Engineer: The target is the transcriptional regulator MraZ from Eubacteriales.

Target sequence: MSRNMIGNFNHNIDAKGRVIIPAKLRDSLGRQFVMTIGFEDCIYLYSLEEWDKLAEKLRALGNKTDLARQIKRLFQANACDSEFDSQGRTLIPQSFREELDLGKEVVIVGNGEKAEIWSKETWEKTFNKPEFSKENLKKMLETSDLEFNF

Starting minibinder: MSEEERERERRRRRLRRRIRILLRPIQQLIFFLIENPDLSEEEVQRILRAYEPIIAEYKRVRAEYAAVNQ

The predicted pose of the binder on its target:
């Protein structure tokens, strides 16, 4: 049973492309786990157990068409097996770092059944945009001609 | 770095960007299907057919990217 992963942690990728994953998240992921590029501009980390559950759900769609088989193949092909070293570091493949334009600074996020690795720049642009600030939202609602039907 | 190497690197970057753009909706589809196991076979087929052009283009671009890296 996967533990509910939570938290937000700032770390750096080292010169070899490795990053320390917080111990609480490592406990949930296990010594060996799966890394994939998410449907957001980040990396998803899944325990082997959780990955198998996702794959099984996708297999339940069957092999009825070539497109269904291709989708299942792409799901597996865009992932890689990963592990932690003795210091709790994992290698982020160079291909993943290039595809996501990962810099040195990253934010590691626990998000339920998975952990996520975001570049710090992307994280801040996505979740700290000025238009989503409490003050900007309040100002928009006060000055907007939009009607809200509740 | 030679001009030929510089042009190849620009091509690699363009292809990586294109791959990311195409992969995003494909990954969204995959997770949508995982989260909606009760869809009928007809509904799944309709959705897959709508994504066929994106999947085909993704495969084409991945092949080109692999060739550039040979």
């Amino acid at each position: 049973m996967s533990r509910n992963m939570i938290g937000n942690f700032n770390h750096n990728i080292d010169a070899k492309g490795r990053v320390i994953i917080p111990a609480k998240l490592r406990d949930s992921l296990g010594r060996q786990f799966v890394m994939t590029i998410g449907f957001e501009d980040c990396i998803y980390l899944y325990s082997l157990e959780e990955w198998d559950k996702l794959a099984e759900k996708l297999r339940a769609l069957g092999n009825k068409t070539d497109l269904a088989r291709q989708i299942k193949r792409l799901f597996q092909a865009n992932a890689c097996d990963s592990e932690f070293d003795s210091q709790g570091r994992t290698l982020i493949p160079q291909s993943f770092r290039e595809e996501l334009d990962l810099g040195k600074e990253v934010v590691i996020v626990g998000n339920g059944e998975k952990a996520e690795i975001w570049s710090k720049e992307t994280w801040e642009k996505t979740f700290n945009k000025p238009e989503f600030s409490k003050e900007n939202l309040k100002k928009m609602l006060e000055t907007s001609d939009l009607e809200f039907n509740f | 770095m030679s001009e030929e190497e510089r042009e190849r690197e620009r091509r690699r970057r363009r292809l990586r960007r294109r791959i990311r753009i195409l992969l995003r909706p494909i990954q969204q589809l995959i997770f949508f299907l995982i989260e909606n196991p009760d869809l009928s076979e007809e509904e799944v087929q309709r959705i897959l057919r709508a994504y066929e052009p994106i999947i085909a283009e993704y495969k084409r671009v991945r092949a080109e990217y692999a060739a550039v890296n040979q």

Analyst: All structures and binding outcomes here are computed predictions, not measurements.

Engineer: The first round changes the binder's leucine 29 to tyrosine. The leucine, in helix 1, rests against target Ile71. What happens?

Analyst: The variant ranks worse and has no reliable placement on the target. A large ring with a polar tip may suit this nonpolar contact poorly. The starting design remains the baseline until something outranks it.

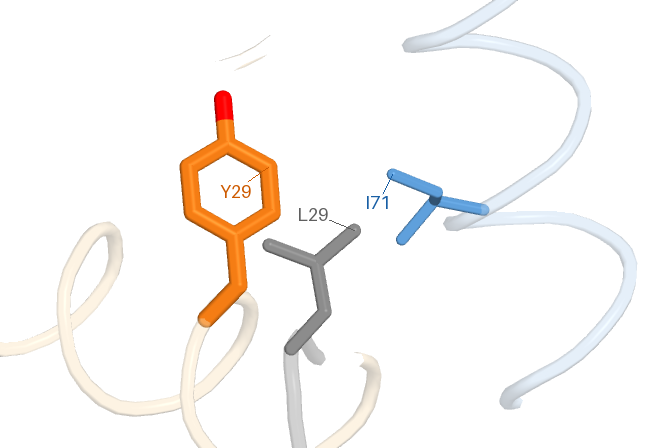
Leucine 29 to tyrosine beside target Ile71, with the old side chain gray, the new one orange and the target blue. Each close-up shows one of several predicted models, with close polar atoms joined by dashes; the text counts only contacts that most of the models share.

Engineer: What about isoleucine 26 to tyrosine with glutamate 52 to phenylalanine? The isoleucine grazes target Ile71 and Leu74, while the glutamate, in helix 2, meets target Leu67.

Analyst: The pair scores far below the baseline, and its binding geometry is uncertain. The added rings may crowd the target helix, but either substitution could be responsible.

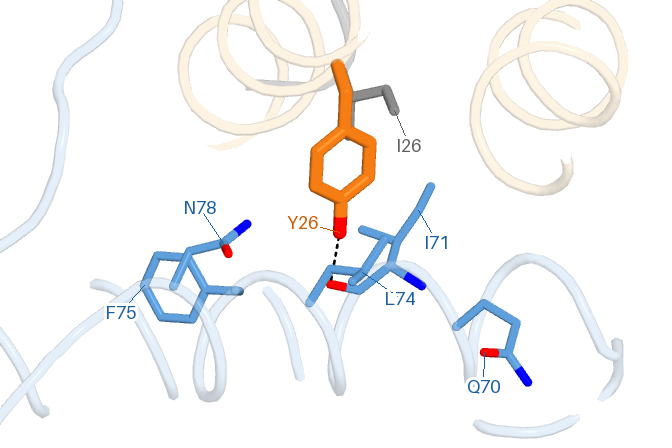
Isoleucine 26 to tyrosine near target Ile71, Leu74 and Phe75.

Engineer: And tyrosine 58 to valine? This helix 2 tyrosine lies against target Leu74 and hydrogen-bonds to Asn78.

Analyst: That is expected to reduce affinity. No dependable pose emerges, but valine is short and lacks a hydroxyl, so it probably cannot replace either interaction.

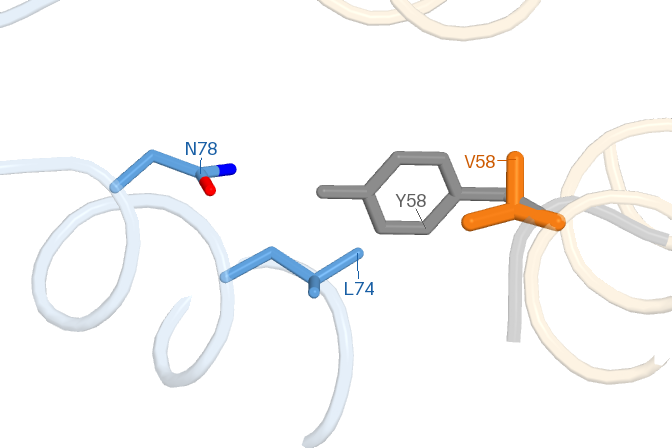
Tyrosine 58 to valine, overlaid on the earlier pose, with target Leu74 and Asn78.

Engineer: In helix 1, the binder's Phe31 contacts target Phe39 and Tyr44. How does phenylalanine 31 to tyrosine fare?

Analyst: It ranks about the same and is not adopted. Tyrosine keeps both aromatic partners, so the ring seems to do the work, with no evident gain from the hydroxyl.

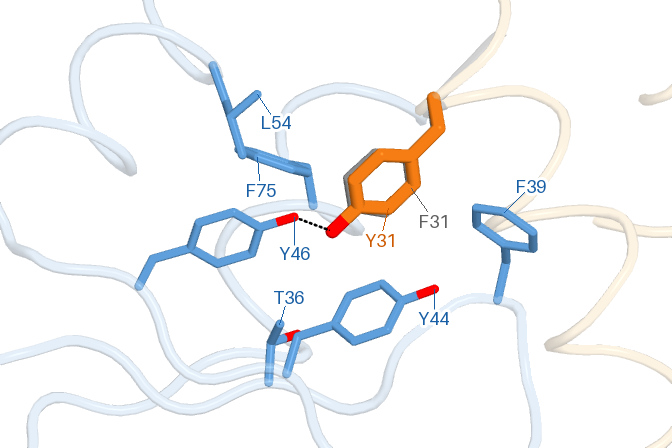
Phenylalanine 31 to tyrosine among target Phe39, Tyr44 and Tyr46.

Engineer: What does glutamate 52 to leucine do at the contact with target Leu67?

Analyst: It scores level with the baseline, so glutamate stays. Leucine also touches target Leu67, while contacts elsewhere are both gained and lost. The charge here appears dispensable.

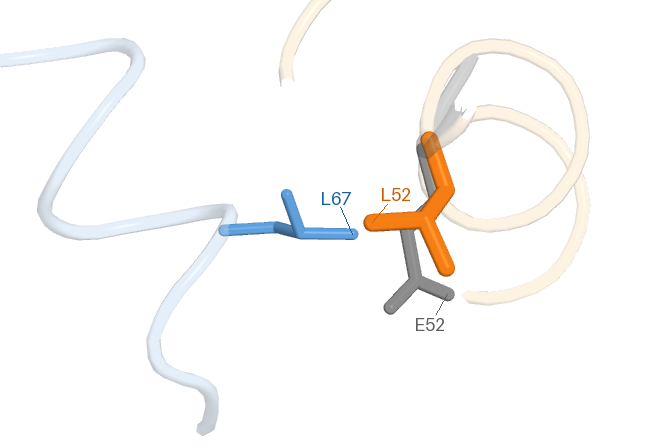
Glutamate 52 to leucine beside target Leu67.

Engineer: This round combines arginine 16 to tyrosine and lysine 59 to leucine. The arginine, in helix 1, touches target Glu98; the lysine, in helix 2, contacts and hydrogen-bonds to target Gln70.

Analyst: The combination ranks better and becomes the baseline. Tyr16 lies against target Ser95, and Leu59 still meets target Gln70, without the hydrogen bond. The binder's Gln27 gains a hydrogen bond to target Thr36, and its Gln28 gains one to the backbone of target Phe39. Helix 1 may sit more snugly, though neither substitution can be credited alone.

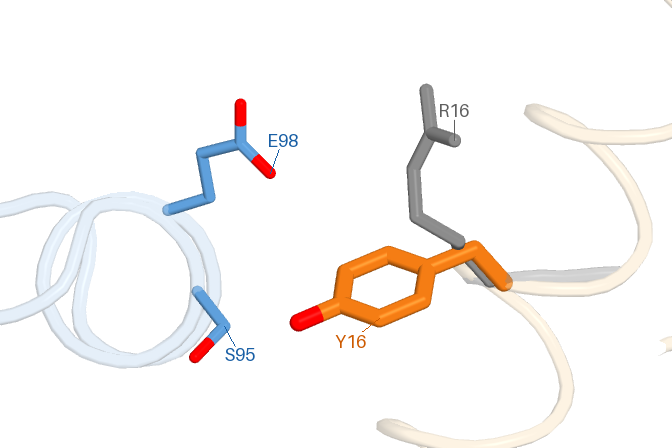
Arginine 16 to tyrosine with target Ser95 and Glu98.

Engineer: Next are arginine 24 to alanine and glutamine 28 to alanine. The arginine forms a salt bridge with target Asp41 and hydrogen-bonds to the target backbone at Gly38 and Glu40. The glutamine touches target Phe39 and bonds to its backbone.

Analyst: Together they are expected to hurt. Ala24 makes no lasting contact, and Ala28 touches target Phe39 without the hydrogen bond. Losing these polar links to the target loop is the likely cost, though their shares cannot be separated.

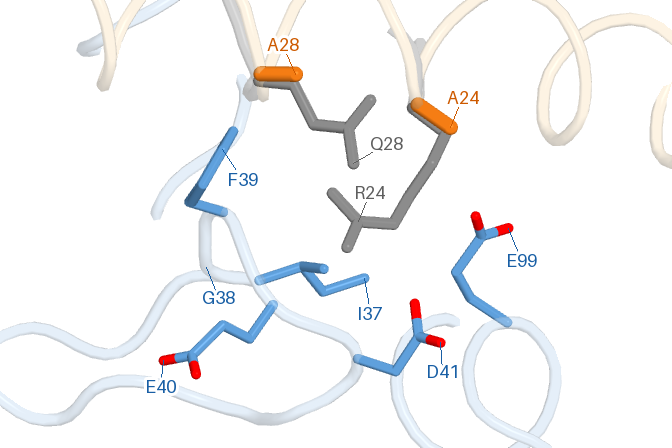
Arginine 24 and glutamine 28, each changed to alanine, near target Gly38, Phe39, Glu40 and Asp41.

Engineer: How about leucine 23 to aspartate with isoleucine 30 to leucine? Leu23 meets target Asn78, and Ile30 nestles among target Ile71, Leu74 and Phe75.

Analyst: This ranks far worse, with no trustworthy pose. Aspartate may be repelled by nearby target Glu99, or leucine's different branching may fit the hydrophobic patch badly.

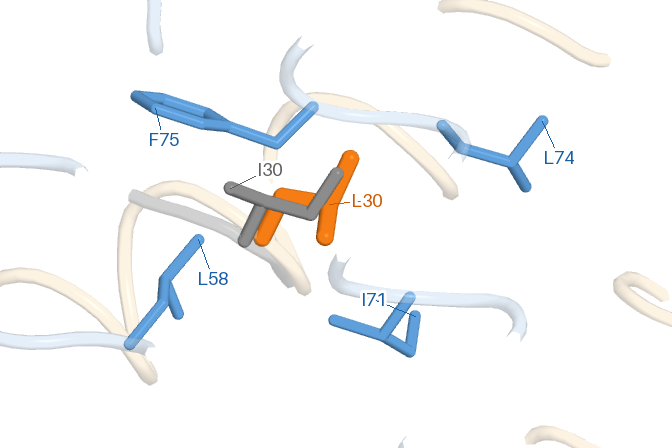
Isoleucine 30 to leucine, overlaid on the earlier pose, with target Ile71, Leu74 and Phe75.

Engineer: And phenylalanine 31 to leucine? In this baseline, the ring contacts target Thr36, Gly38, Phe39, Tyr44 and Tyr46.

Analyst: The substitution is predicted to be very damaging, and the binder cannot be placed reliably. Hydrophobicity alone seems insufficient; this aromatic pocket probably needs a broad, flat ring.

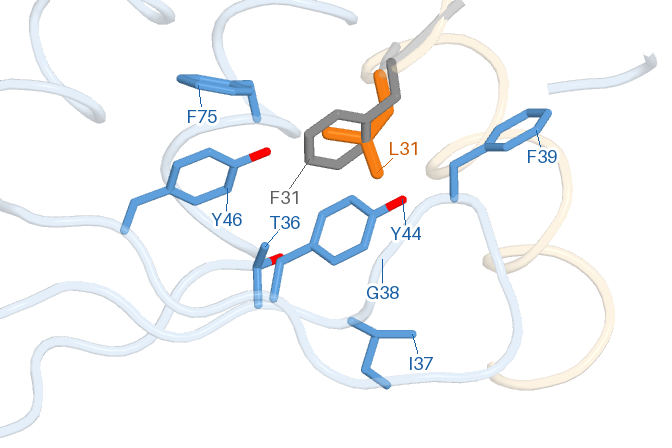
Phenylalanine 31 to leucine among target Phe39, Tyr44 and Tyr46.

Engineer: What of phenylalanine 31 to histidine in that pocket, together with isoleucine 26 to tyrosine at the contact with target Leu74?

Analyst: The variant scores far below the baseline, and its contacts are uncertain. Histidine may be too small and polar for the pocket. However, Tyr26 also appears in the earlier poorly ranked pair, so it may contribute.

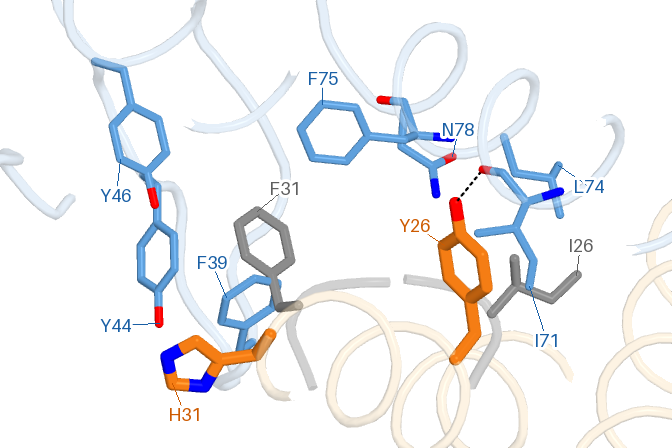
Phenylalanine 31 to histidine and isoleucine 26 to tyrosine, with target Phe39, Tyr44, Ile71 and Leu74.

Engineer: The binder's Leu29 now only brushes target Ile71. What follows from leucine 29 to glutamine?

Analyst: A large drop in predicted affinity, with no settled pose. So light a contact hardly explains that. Both glutamine and tyrosine bring polar groups, which suggests this position needs to stay nonpolar.

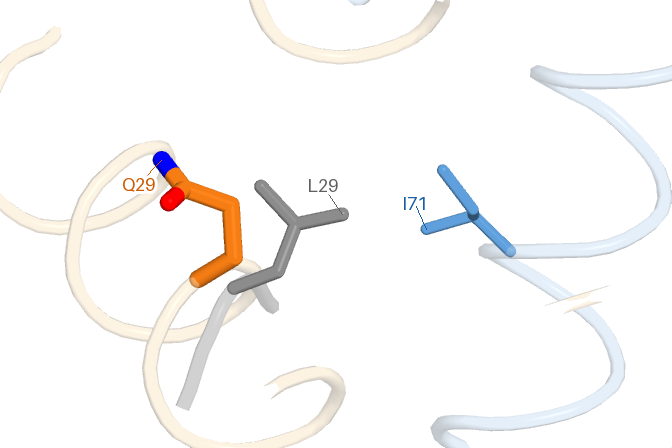
Leucine 29 to glutamine beside target Ile71.

Engineer: Phenylalanine 31 to tyrosine comes up again, now on the current baseline, where the ring's partners include target Thr36 and Tyr46. How does it compare?

Analyst: Here it ranks worse. Tyrosine keeps target Gly38, Phe39 and Tyr44 but loses Thr36 and Tyr46, and the binder's Gln27 loses its hydrogen bonds to target Thr36 and the Ile37 backbone. The hydroxyl may disturb a closer fit than the starting design has, which would explain its earlier tolerance.

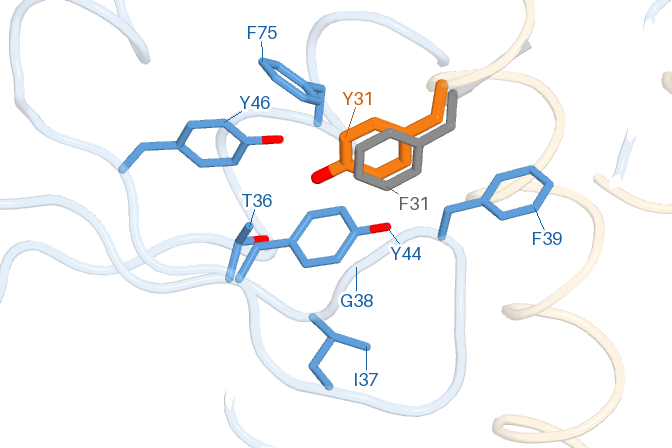
Phenylalanine 31 to tyrosine with target Thr36, Ile37, Phe39, Tyr44 and Tyr46.

Engineer: What about valine 44 to methionine, in helix 2? The valine just reaches target Leu61.

Analyst: The ranking is essentially unchanged, so valine stays. Methionine meets target Leu61 more fully, but the pose shifts: the binder's Phe32 gains target Phe132 and Leu137, while its Tyr58 leaves target Leu74. These changes may cancel.

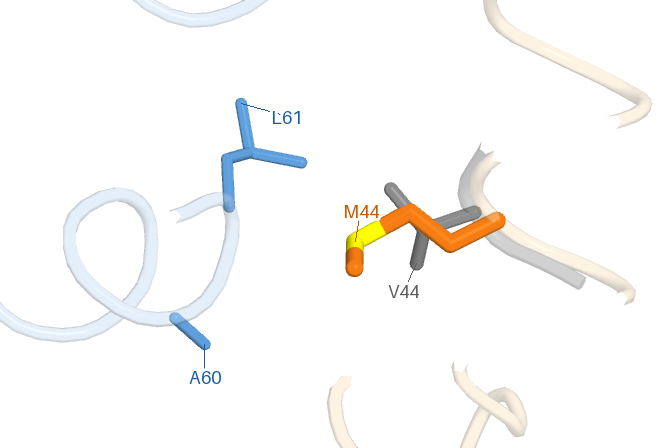
Valine 44 to methionine near target Ala60 and Leu61.

Engineer: This round pairs leucine 23 to phenylalanine, at target Asn78, with leucine 29 to phenylalanine, at the light contact with target Ile71.

Analyst: The pair is predicted to be tolerated without benefit and is not kept. Phe23 reaches target Ile37, Asn78 and Glu99, and Phe29 rests on target Ile71, though the binder's Tyr58 again loses target Leu74. This suggests that polarity matters more than size at position 29.

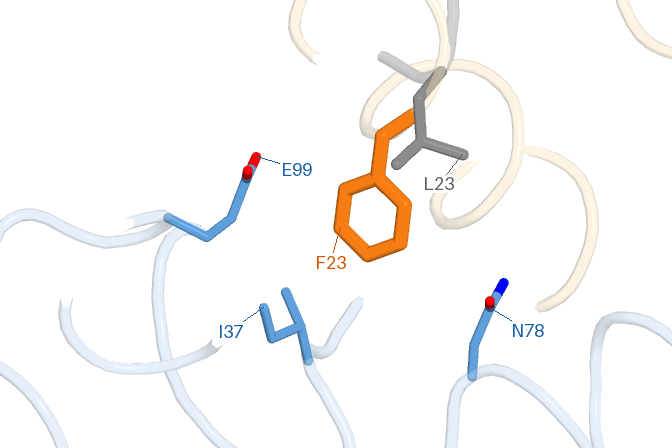
Leucine 23 to phenylalanine with target Ile37, Asn78 and Glu99.

Engineer: And arginine 20 to proline, in helix 1? The arginine lies against target Glu99 and forms a salt bridge with it.

Analyst: It scores above the baseline and is carried forward. Proline touches target Glu99 without the salt bridge. The binder's Tyr16 gains a hydrogen bond to target Glu98, while its Gln27 trades hydrogen bonds to target Thr36 and Ile37 for packing against Ile37. Proline usually strains a helix and might reposition this one, but the contacts do not clearly explain the gain.

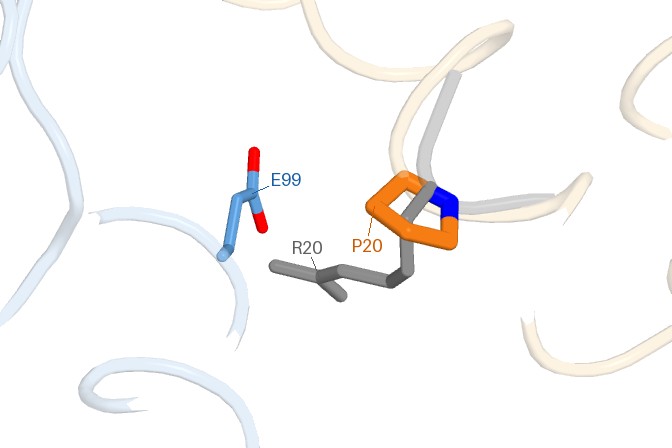
Arginine 20 to proline beside target Glu99.

Engineer: Next come leucine 33 to isoleucine and isoleucine 55 to tyrosine. Leu33 contacts target Leu61, and Ile55, in helix 2, contacts target Ile71.

Analyst: They are expected to hurt greatly. Ile33 only skims target Leu58, and Tyr55 lies against target Asp66, Leu67 and Gln70 instead of Ile71. Binder positions 16, 20 and 23 also lose contacts, so a poor fit at either substituted site may disturb the wider interface.

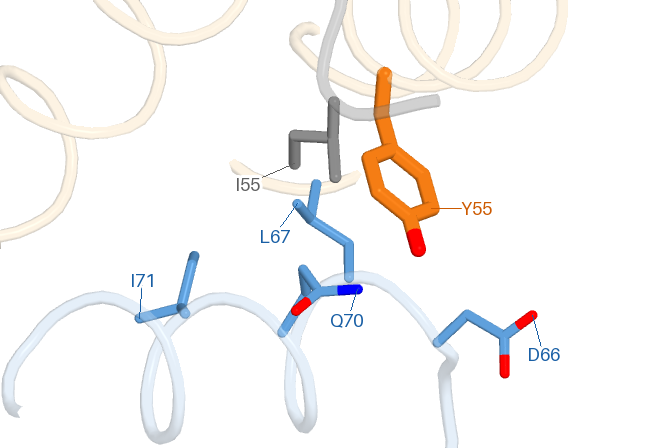
Isoleucine 55 to tyrosine with target Asp66, Leu67, Gln70 and Ile71.

Engineer: How about proline 25 to leucine with glutamate 52 to serine? The proline has no persistent target contact, and the glutamate touches target Leu67.

Analyst: The variant ranks alongside the baseline, which stays. Leu25 grazes target Met140, and Ser52 still meets target Leu67. Both positions seem peripheral enough to accept these replacements.

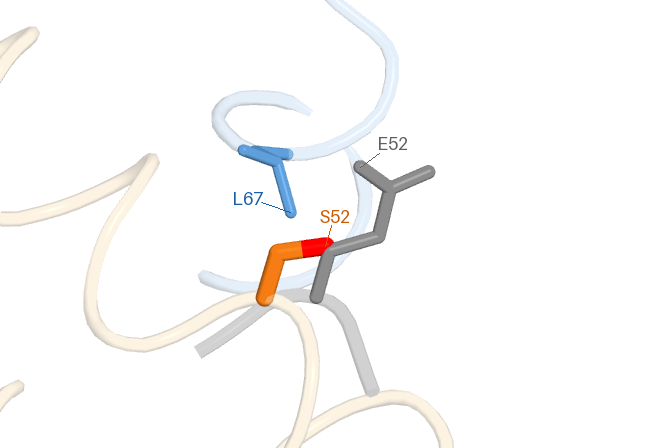
Glutamate 52 to serine beside target Leu67.

Engineer: What does leucine 23 to lysine do, where the leucine rests on target Asn78?

Analyst: It is expected to enhance affinity and becomes the baseline. Lysine keeps that contact and adds packing and a salt bridge with target Glu99. The binder's Gln27 also regains its hydrogen bonds to target Thr36 and the Ile37 backbone. Lysine's hydrocarbon stem probably stands in for leucine, while its charge pairs with the glutamate that the binder's Arg20 once engaged.

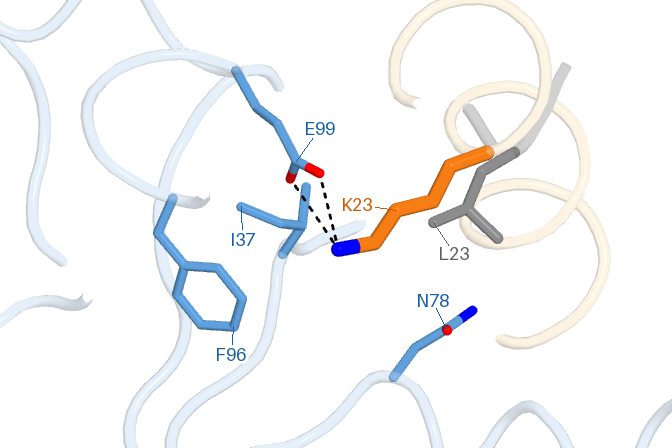
Leucine 23 to lysine with target Ile37, Asn78, Phe96 and Glu99.

Engineer: Which design is best overall?

Analyst: The one carrying arginine 16 to tyrosine, arginine 20 to proline, leucine 23 to lysine and lysine 59 to leucine. It ranks far better than the start, with a confidently predicted interface.

Final sequence: MSEEERERERRRRRLYRRIPILKRPIQQLIFFLIENPDLSEEEVQRILRAYEPIIAEYLRVRAEYAAVNQ

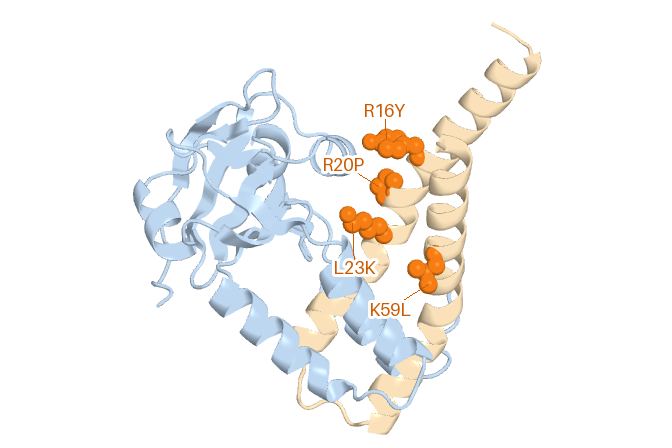
The final complex, with the target pale blue, the binder pale orange and side chains that differ from the start as orange spheres.

Engineer: What does this target want from a binder?

Analyst: The predictions favor a hydrophobic center bordered by polar links. On the binder, Phe31 fills the pocket around target Phe39, Tyr44 and Tyr46. Binder residues Ile26, Ile30, Leu33, Ile34 and Ile55, with a nonpolar residue at 29, cover the target's hydrophobic helices, and Tyr58 spans target Leu74 and Asn78.

Around that center, the binder's Arg24, Gln27 and Gln28 hold the target stretch from Thr36 to Asp41. Near the acidic target residues Glu98 and Glu99, the predictions favor lysine at 23 and proline at 20, while Tyr16 and Leu59 are supported only as a pair. Binder positions 25, 44 and 52 allow some variation.

The predictions disfavor polar groups at binder position 29, replacing the phenylalanine at 31, shrinking Tyr58, and trimming both Arg24 and Gln28. Tyrosine at 26 or 55 and aspartate at 23 also look risky, though that evidence comes only from paired substitutions.